Redesigning a minibinder against a SpoU-type methyltransferase

The target is a bacterial protein containing a SpoU-type tRNA/rRNA methyltransferase domain. The site combines a helix bearing acidic and hydrophobic side chains, the loops on either side of it, and a neighboring stretch from later in the chain.

Target sequence: MFRRNLNIYIALENIRSLFNIGAVFRTCSFFGFTHVILVGYSGKTKNTKNKTILNKEILKSSLGSEKDLQITFLETANDLVKFCKENGLNLISIEQGLTSIELTEFIELNKSKKKSILGEGKGAVLVFGNEVSGVSDIVLKHSKATLEIPRLGKHNSLNITTACGIVLYELSRI

Starting binder, 79 residues: SAKLRRKERNFRKAKPIMNRIVLRMIERGLKAKGKMSLDENGKVTVSVSVEDPDDPELGQRTANFLVELLKDFVNSLSD

Co-folded model of the target and the binder:
């Protein structure tokens, strides 16, 4: 069992696949990153009283791991930006782009947890975006940095569950 | 001093990483530059510029983030 002093939130922005959301829940629980934010329509539905709840189809892939997580529902990208500001959290996007920094370079440069953007006194929200359109422009424009898993082959996309697993594994090694 | 030797070690690790990051941005078509130095008193200076013509504010934020990250790494007291 691993215990961490990292204050890391995993945000899923407008993720369409309920199966992948549940798989991300399992991955978060497995690595001990228990703060999850569902932004926009990710994994949400309404109950009979018209209240926003977790879509129960997620349970088919989360396999009970959702009980290990602290799940926050936010309606919009602007709500996520506000959440980060109010909680002193650095907003970081997981996305490929012209200015993105390779994940391993970022990890190497975050030597001290006490003074890093991932450590004591500050924390981070890592945002994974929509399967087709990626991380929203609002989130990108307010992100402190954008981190990427480098594309070394011909295929141009990586499944969000796989991306999350790679990112969380690299963070677990800090 | 042991503190200065630690900063020198960290600096030697950080400079190639900064250069790789900047070169990659140039290869992607951005105008980017990076320079860093460590003086005899242990003061680190980092200068980064990133011009993204489609999003100038993102270029500036990325540059500012890299400066902060590189300075914090060199000044780190932990191994």
């Amino acid at each position: 069992m691993f215990r961490r002093n990292l204050n890391i939130y995993i945000a899923l922005e407008n993720i369409r696949s309920l199966f992948n959301i549940g798989a991300v829940f399992r991955t978060c629980s497995f690595f001990g990153f228990t703060h999850v934010i569902l932004v926009g329509y990710s994994g949400k539905t309404k109950n009979t009283k018209n209240k926003t709840i977790l879509n129960k189809e997620i349970l088919k892939s989360s396999l009970g791991s959702e009980k290990d997580l602290q799940i926050t529902f936010l309606e919009t990208a602007n709500d996520l930006v506000k959440f980060c500001k109010e909680n002193g959290l650095n907003l970081i996007s997981i996305e490929q782009g012209l200015t993105s920094i390779e994940l391993t370079e970022f990890i190497e440069l975050n030597k001290s947890k006490k003074k890093s953007i991932l450590g004591e006194g500050k924390g981070a929200v890592l945002v994974f975006g929509n399967e087709v359109s990626g991380v929203s422009d609002i989130v990108l424009k307010h992100s402190k940095a954008t981190l990427e898993i480098p594309r070394l082959g011909k295929h141009n996309s990586l499944n969000i569950t796989t991306a999350c697993g790679i990112v969380l594994y690299e963070l677990s090694r800090i | 001093s042991a503190k200065l030797r630690r900063k020198e070690r960290n600096f030697r690790k950080a400079k190639p990483i900064m250069n790789r990051i900047v070169l990659r941005m140039i290869e992607r078509g951005l105008k980017a530059k990076g320079k860093m130095s460590l003086d005899e008193n242990g003061k680190v200076t980092v200068s980064v510029s990133v011009e993204d013509p489609d999003d100038p504010e993102l270029g500036q934020r990325t540059a500012n983030f890299l400066v902060e990250l590189l300075k914090d790494f060199v000044n780190s007291l932990s191994d």

All structures and binding outcomes here come from computed models of the interface, with nothing measured.

The binder starts with two helices on the site. From the first, Arg20, Arg24 and Arg28 form salt bridges with an acidic group on the target: Glu102, Glu105 and Glu148. From the second, Phe65, Leu66, Leu69, Leu70 and Phe73 cover target Ile101, Phe106, Leu109 and Ile117. Each variant is made from, and compared with, the best design so far, called the incumbent.

K13R/L58Q changes binder Lys13, which has no lasting target contact, and Leu58, which grazes target Thr99 and Leu140. With these in place, the binder is predicted to bind better, and the variant becomes the incumbent. Gln58 rests against Thr99, and binder Ser76 meets target Ser112, while Arg13 finds no steady partner. Glutamine may suit the partly polar threonine, but neither change is tested alone.

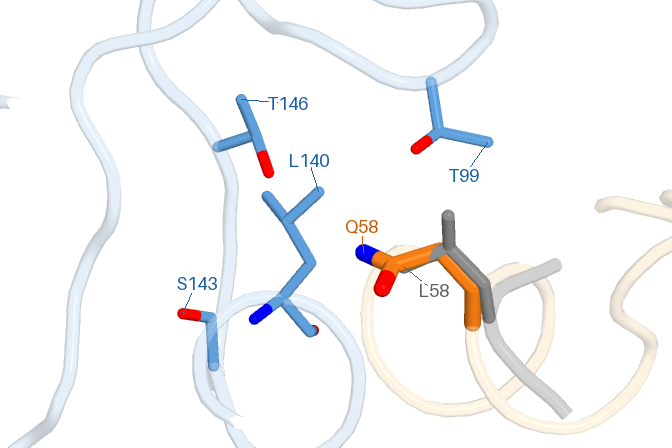
L58Q near target Thr99 and Leu140, with the old side chain gray, the new one orange and target residues blue. Dashes in these pictures mark polar contacts in a single prediction; the description keeps to bonds found in a majority of the models.

R20S/R28Y replaces Arg20, now only brushing target Glu105, and Arg28, which hydrogen-bonds to the backbone of target Gly97, Leu98 and Ser100 and pairs with Glu148. The modelled hold is far weaker. Ser20 hydrogen-bonds to Glu105, and Tyr28 touches Leu98 and bonds to Glu148, but the backbone bonds and salt bridge vanish. Tyrosine probably cannot replace arginine's charged fan of hydrogen-bond donors.

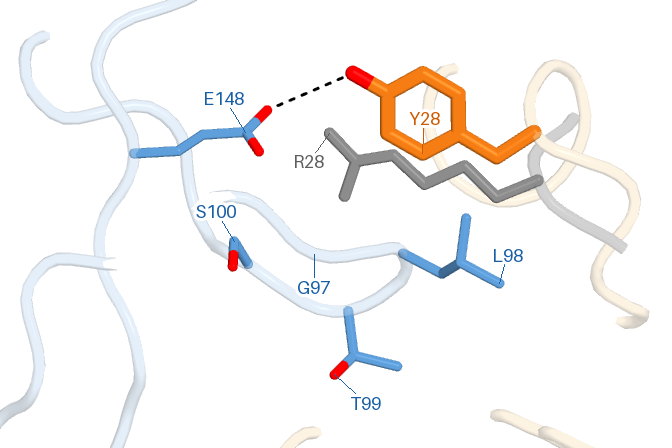
R28Y beside target Gly97, Leu98, Ser100 and Glu148.

M25K/R61K alters Met25, lying against target Thr99, and Arg61, which bonds to the backbone of target Leu140, Lys141 and Ser143. Edited this way, the binder is expected to bind about as strongly, so the incumbent stays. Lys61 keeps those bonds, suggesting that either basic side chain serves. Lys25 adds contact with target Leu98 and a bond to the Ser100 backbone, without net benefit.

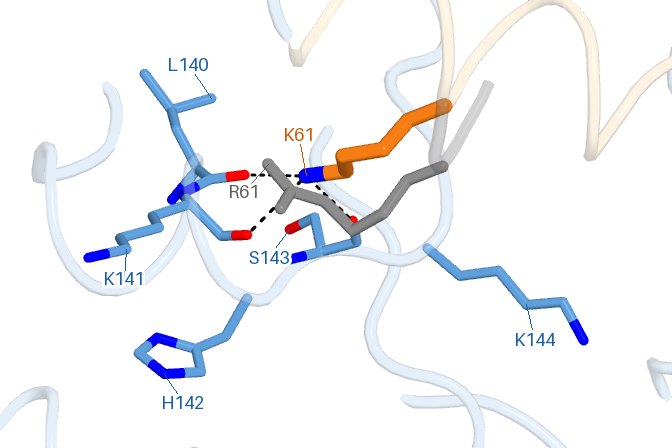
R61K beside target Leu140, Lys141 and Ser143.

I21N/E68F changes Ile21, which sits against target Ile101 and Glu105, and Glu68, which touches target Ile117 and pairs with Lys144. Afterward, predicted binding is much looser. The variant cannot be placed reliably, so its contacts are unknown. Losing both a hydrophobic contact and a charge pair is a plausible cause.

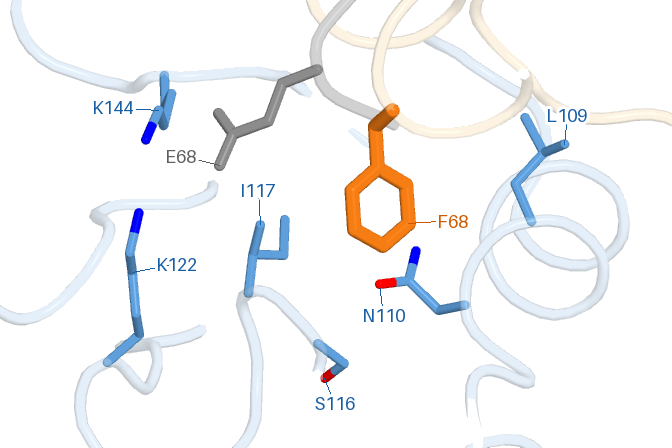
E68F laid onto the incumbent's pose, near target Ile117 and Lys144.

I21Y/D79Y replaces the same isoleucine along with the binder's terminal Asp79, which has no stable partner. With this pair, computed binding is about the same, and neither change is kept. Tyr21 lies against target Thr99 and Ile101 and bonds to the Thr99 backbone, while binder Gln58 and Thr62 lose touch with Thr99. The ring seems to trade one set of contacts for another.

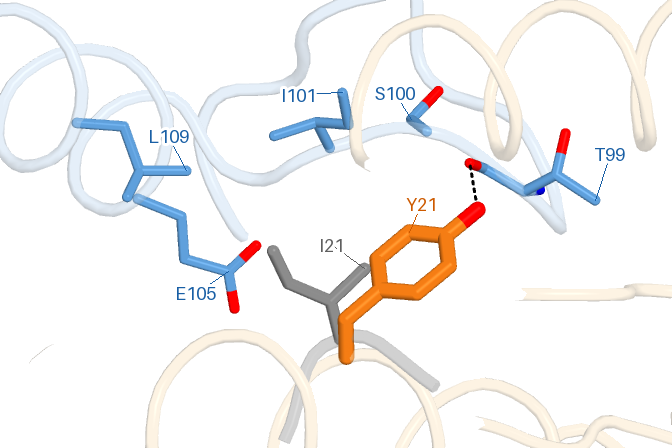
I21Y near target Thr99, Ile101 and Glu105.

T62Y/E68M changes Thr62, a neighbor of target Thr99, and Glu68, the partner of target Lys144. This variant's predicted hold is far weaker. Tyr62 still meets Thr99, but Met68 only skims target Ile117, and binder Gln58 and Arg61 lose contacts. The missing salt bridge could be responsible, as could the tyrosine disturbing its neighbors.

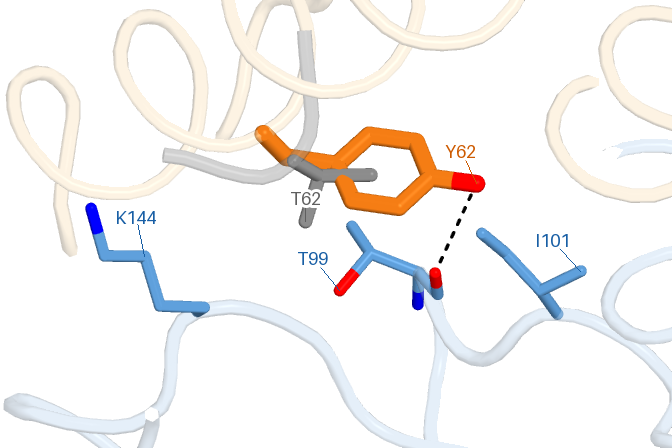
T62Y with target Thr99, Ile101 and Lys144.

E68P/L70K again replaces the glutamate facing target Lys144, this time with a change at Leu70, which leans on target Leu109. So edited, the binder is expected to bind far less strongly. No trustworthy pose emerges. On general grounds, proline may disrupt the second helix, and lysine is a poor match for a leucine surface.

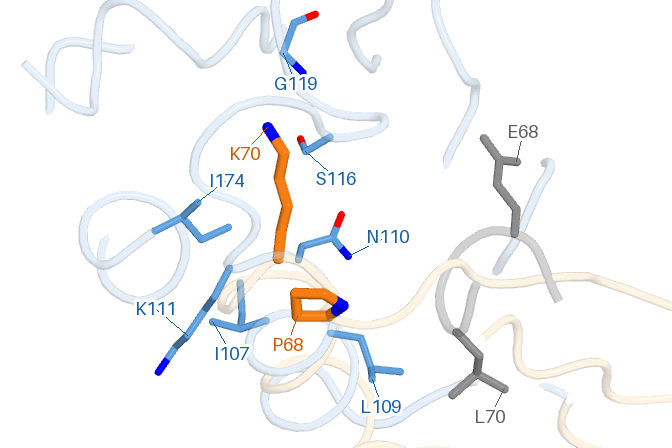
E68P/L70K superimposed on the incumbent's pose, near target Leu109 and Asn110.

R20L/Q58M swaps Arg20, in slight contact with target Glu105, and Gln58, against target Thr99. After these changes, modelled binding is far looser, with no dependable placement. Removing positive charge near the acidic patch might matter, but the modest old contacts do not explain so large a drop.

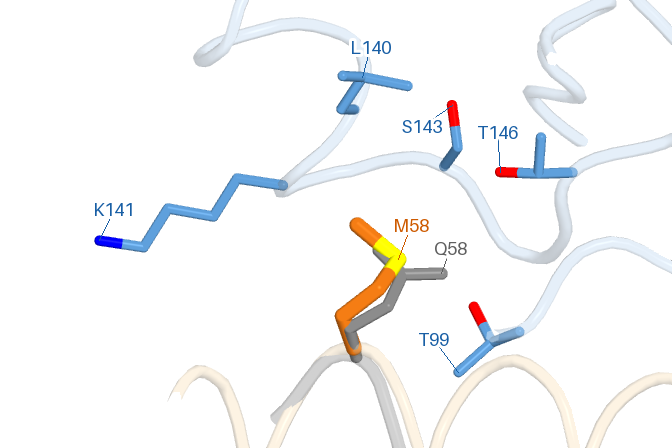
Q58M laid onto the incumbent's pose, near target Thr99 and Leu140.

L69M/S78D changes Leu69, which covers target Phe106 and Leu109, and Ser78, in the binder's tail, which grazes target Lys113. With both in place, predicted binding improves, and this becomes the incumbent. Met69 keeps the leucine's partners and also reaches target Asn110. Asp78 hydrogen-bonds to target Ser112 and the Lys113 backbone, while binder Ser76 leaves Ser112. Methionine's flexible reach and aspartate's acceptor oxygens could each contribute.

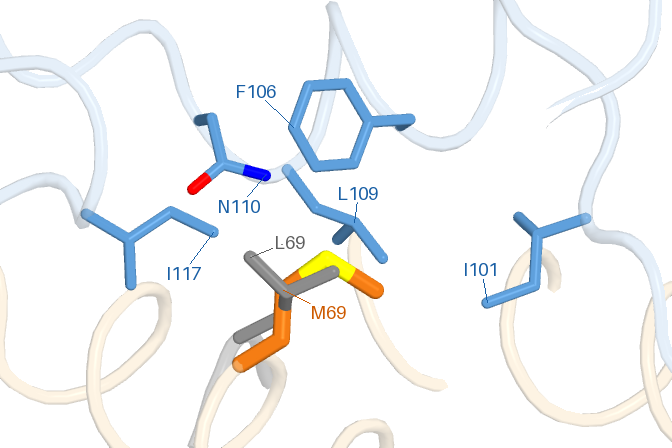
L69M among target Phe106, Leu109 and Asn110.

L30V/D78E shortens loop residue Leu30, against target Leu98, and lengthens Asp78, bonded to target Ser112 and Lys113. The computed hold is essentially unchanged, and the incumbent stands. Val30 touches target Leu98 and Thr99, while Glu78 gives up the hydrogen bonds and lies against target Lys114. Those bonds may be dispensable, or offset by new contacts from binder Val50 and Asp52 to Thr99.

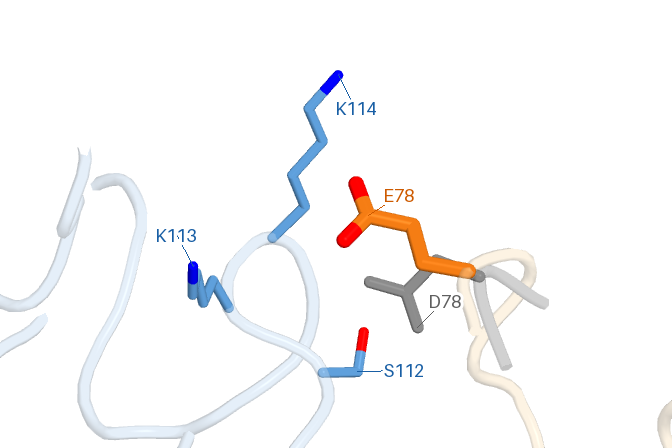
D78E beside target Ser112, Lys113 and Lys114.

L30D/D72N changes that same leucine on target Leu98, plus Asp72, which scarcely reaches target Lys115. The edited binder is predicted to bind much less strongly. Asn72 gains a bond to the Lys115 backbone, but Asp30 hardly meets Leu98, and binder Phe65 and Leu66 lose target Ile101. Since valine is tolerated at position 30, a charge beside Leu98 is a reasonable suspect.

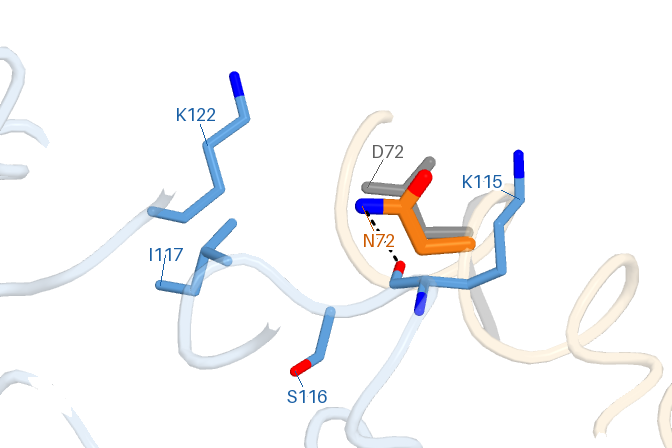
D72N near target Lys115 and Ile117.

I21V/L70Y alters Ile21, now resting on target Glu105, and Leu70, on target Leu109. Afterward, the binder is expected to bind more loosely. Tyr70 retains Leu109, but Val21 nearly loses Glu105, and binder Ile17 parts from target Glu108. Valine may be too short here, although the tyrosine's bulk could also shift the fit.

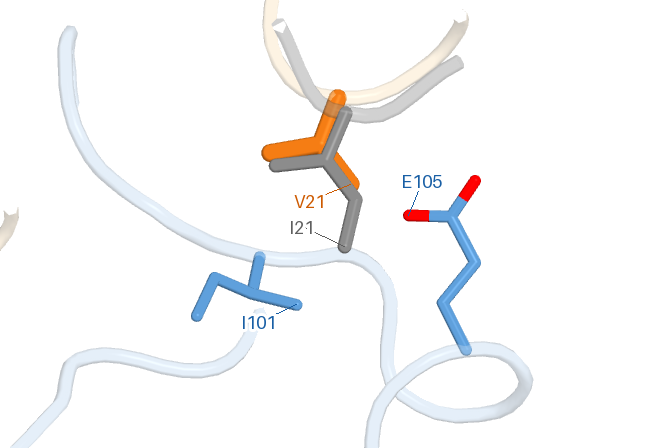
I21V beside target Ile101 and Glu105.

A14K/R28K replaces Ala14, at the edge of target Leu109, and Arg28, which ties into the target's Gly97 to Ser100 loop and Glu148. With these lysines, predicted binding is far worse, and the pose is too uncertain to read. Lysine keeps arginine's charge but probably cannot span its partners, and a long charged chain may also fit poorly near Leu109.

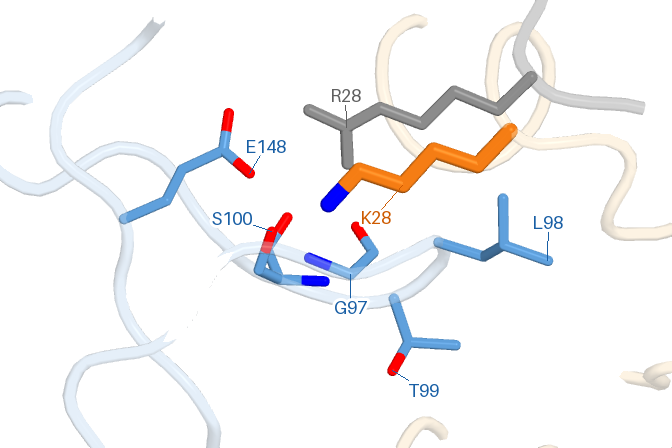
R28K overlaid on the incumbent's pose, with target Gly97, Leu98, Ser100 and Glu148.

A14F/I17L enlarges the same alanine and reshapes Ile17, which contacts target Glu105, Glu108 and Leu109. The variant's modelled hold is much weaker. Yet Leu17 keeps those partners, and Phe14 adds packing against Glu108 and Leu109. Elsewhere, binder Met69 loses target Asn110, and Asp78 its bond to target Ser112. The ring may shift the binder, but the contacts explain little.

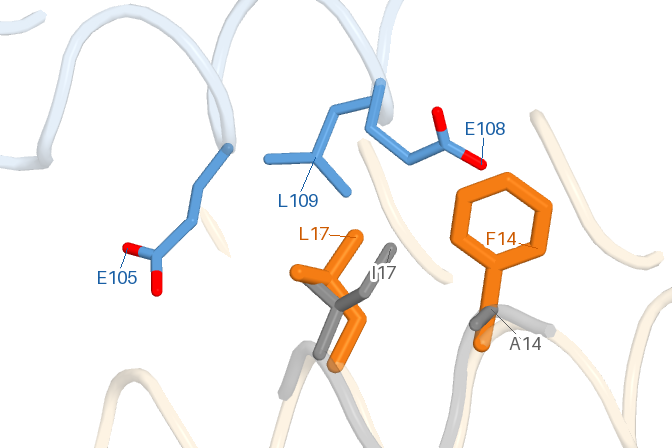
A14F/I17L against target Glu105, Glu108 and Leu109.

R24K/L66W changes Arg24, which bridges target Glu102 and Glu105, and Leu66, on target Ile101. With this edit, the binder is expected to bind far less strongly. Lys24 pairs with target Glu102 and Glu148, leaving Glu105. Trp66 still touches Ile101, but binder Phe65 no longer does. Either the rearranged charge pairs or crowding by tryptophan could be the cause.

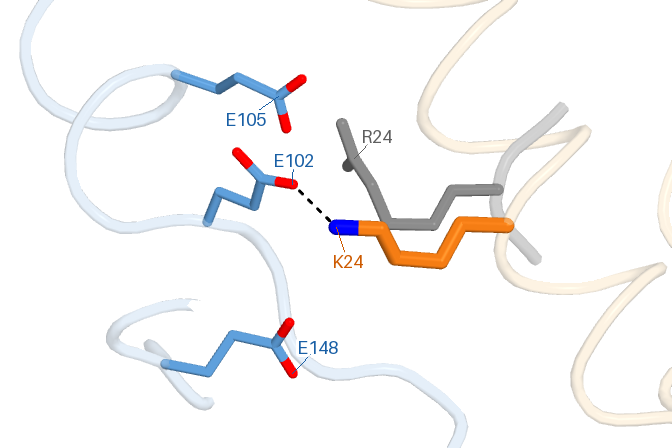
R24K among target Glu102, Glu105 and Glu148.

D52M/D79Q replaces two loop aspartates: Asp52 brushes target Leu98 and Thr99, and Asp79 brushes target Lys111. After this, computed binding is far looser, and no reliable complex results. Such faint contacts do not account for it, though Asp52 might help shape the binder's own loop.

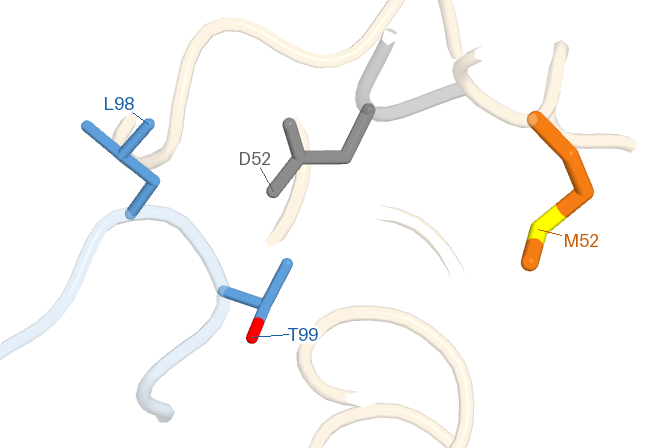
D52M placed on the incumbent's pose, near target Leu98 and Thr99.

R13Q/Q58F changes Arg13, now paired with target Glu108 but close to the like charge of target Lys111, and Gln58, on target Thr99. With these in place, predicted binding is about the same, so the incumbent remains. Gln13 only grazes Glu108, and binder Arg20 loses its salt bridge to target Glu105. Phe58 settles against target Ser143, Ala145 and Thr146, which perhaps compensates.

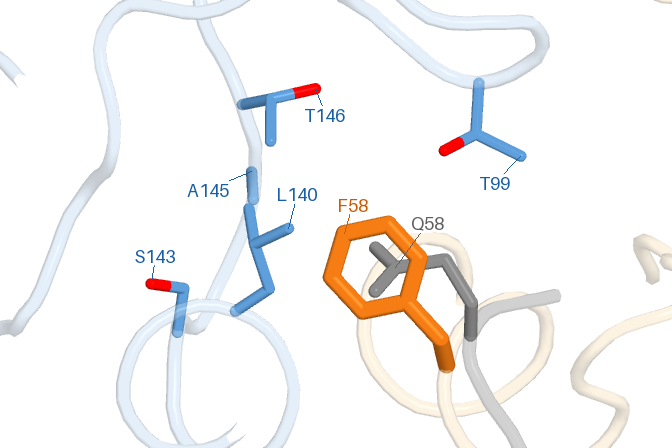
Q58F with target Thr99, Ser143, Ala145 and Thr146.

E68K/D78Y reverses the charge facing target Lys144 and replaces the aspartate bonded to target Ser112 and Lys113. The predicted hold is weaker. Lys68 pairs with target Glu120 instead, and Tyr78 makes only glancing contact with Ser112. The new salt bridge apparently does not make up for what is lost.

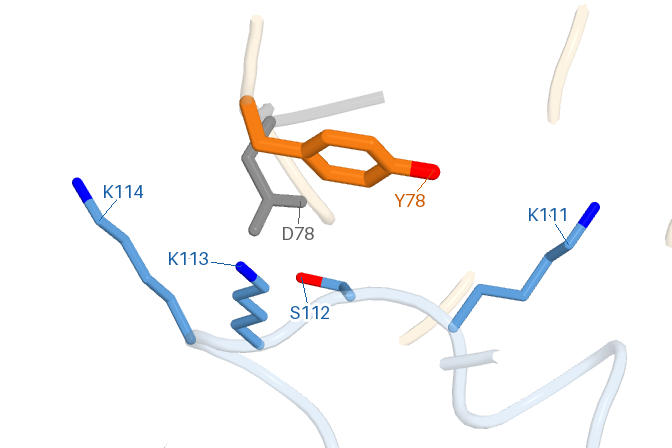
D78Y beside target Ser112 and Lys113.

The best design overall carries K13R/L58Q/L69M/S78D. It is predicted to bind far better than the start, and its interface is modelled with confidence.

Final sequence: SAKLRRKERNFRRAKPIMNRIVLRMIERGLKAKGKMSLDENGKVTVSVSVEDPDDPEQGQRTANFLVEMLKDFVNSLDD

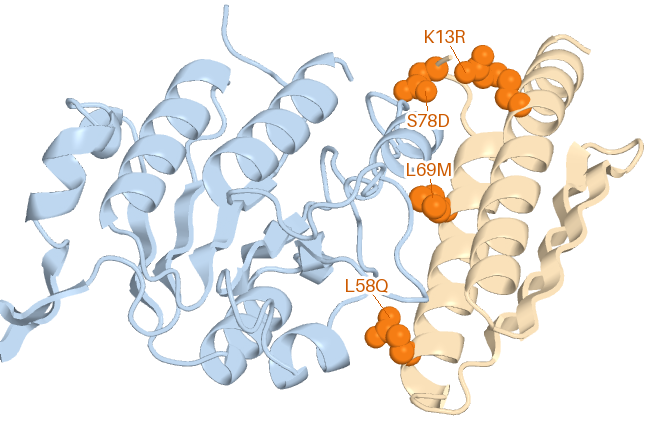
The final complex, with the target pale blue, the binder pale orange and side chains that differ from the start as orange spheres.

For this target, the predictions favor arginines along the binder's first helix: Arg20 and Arg24 facing target Glu102 and Glu105, and Arg28 reaching both the Gly97 to Ser100 backbone and Glu148. Beside them, they favor hydrophobic Ile17 and Ile21, with a nonpolar residue at binder position 30 over target Leu98. On the second helix, Phe65, Leu66, Met69, Leu70 and Phe73 cover the target's hydrophobic patch, flanked by a basic donor at 61 for the target backbone and glutamate at 68 for target Lys144. Binder position 58 accommodates glutamine or phenylalanine, and 78 either acidic residue.

The predictions disfavor replacing those first-helix arginines or Glu68, shortening Ile21, putting charge at binder positions 30 or 70, and adding bulk at 14, 62, 66 or 70. Asp52 is also worth preserving despite its slight contact. Because every variant carries two changes, each of these single-position preferences remains an inference.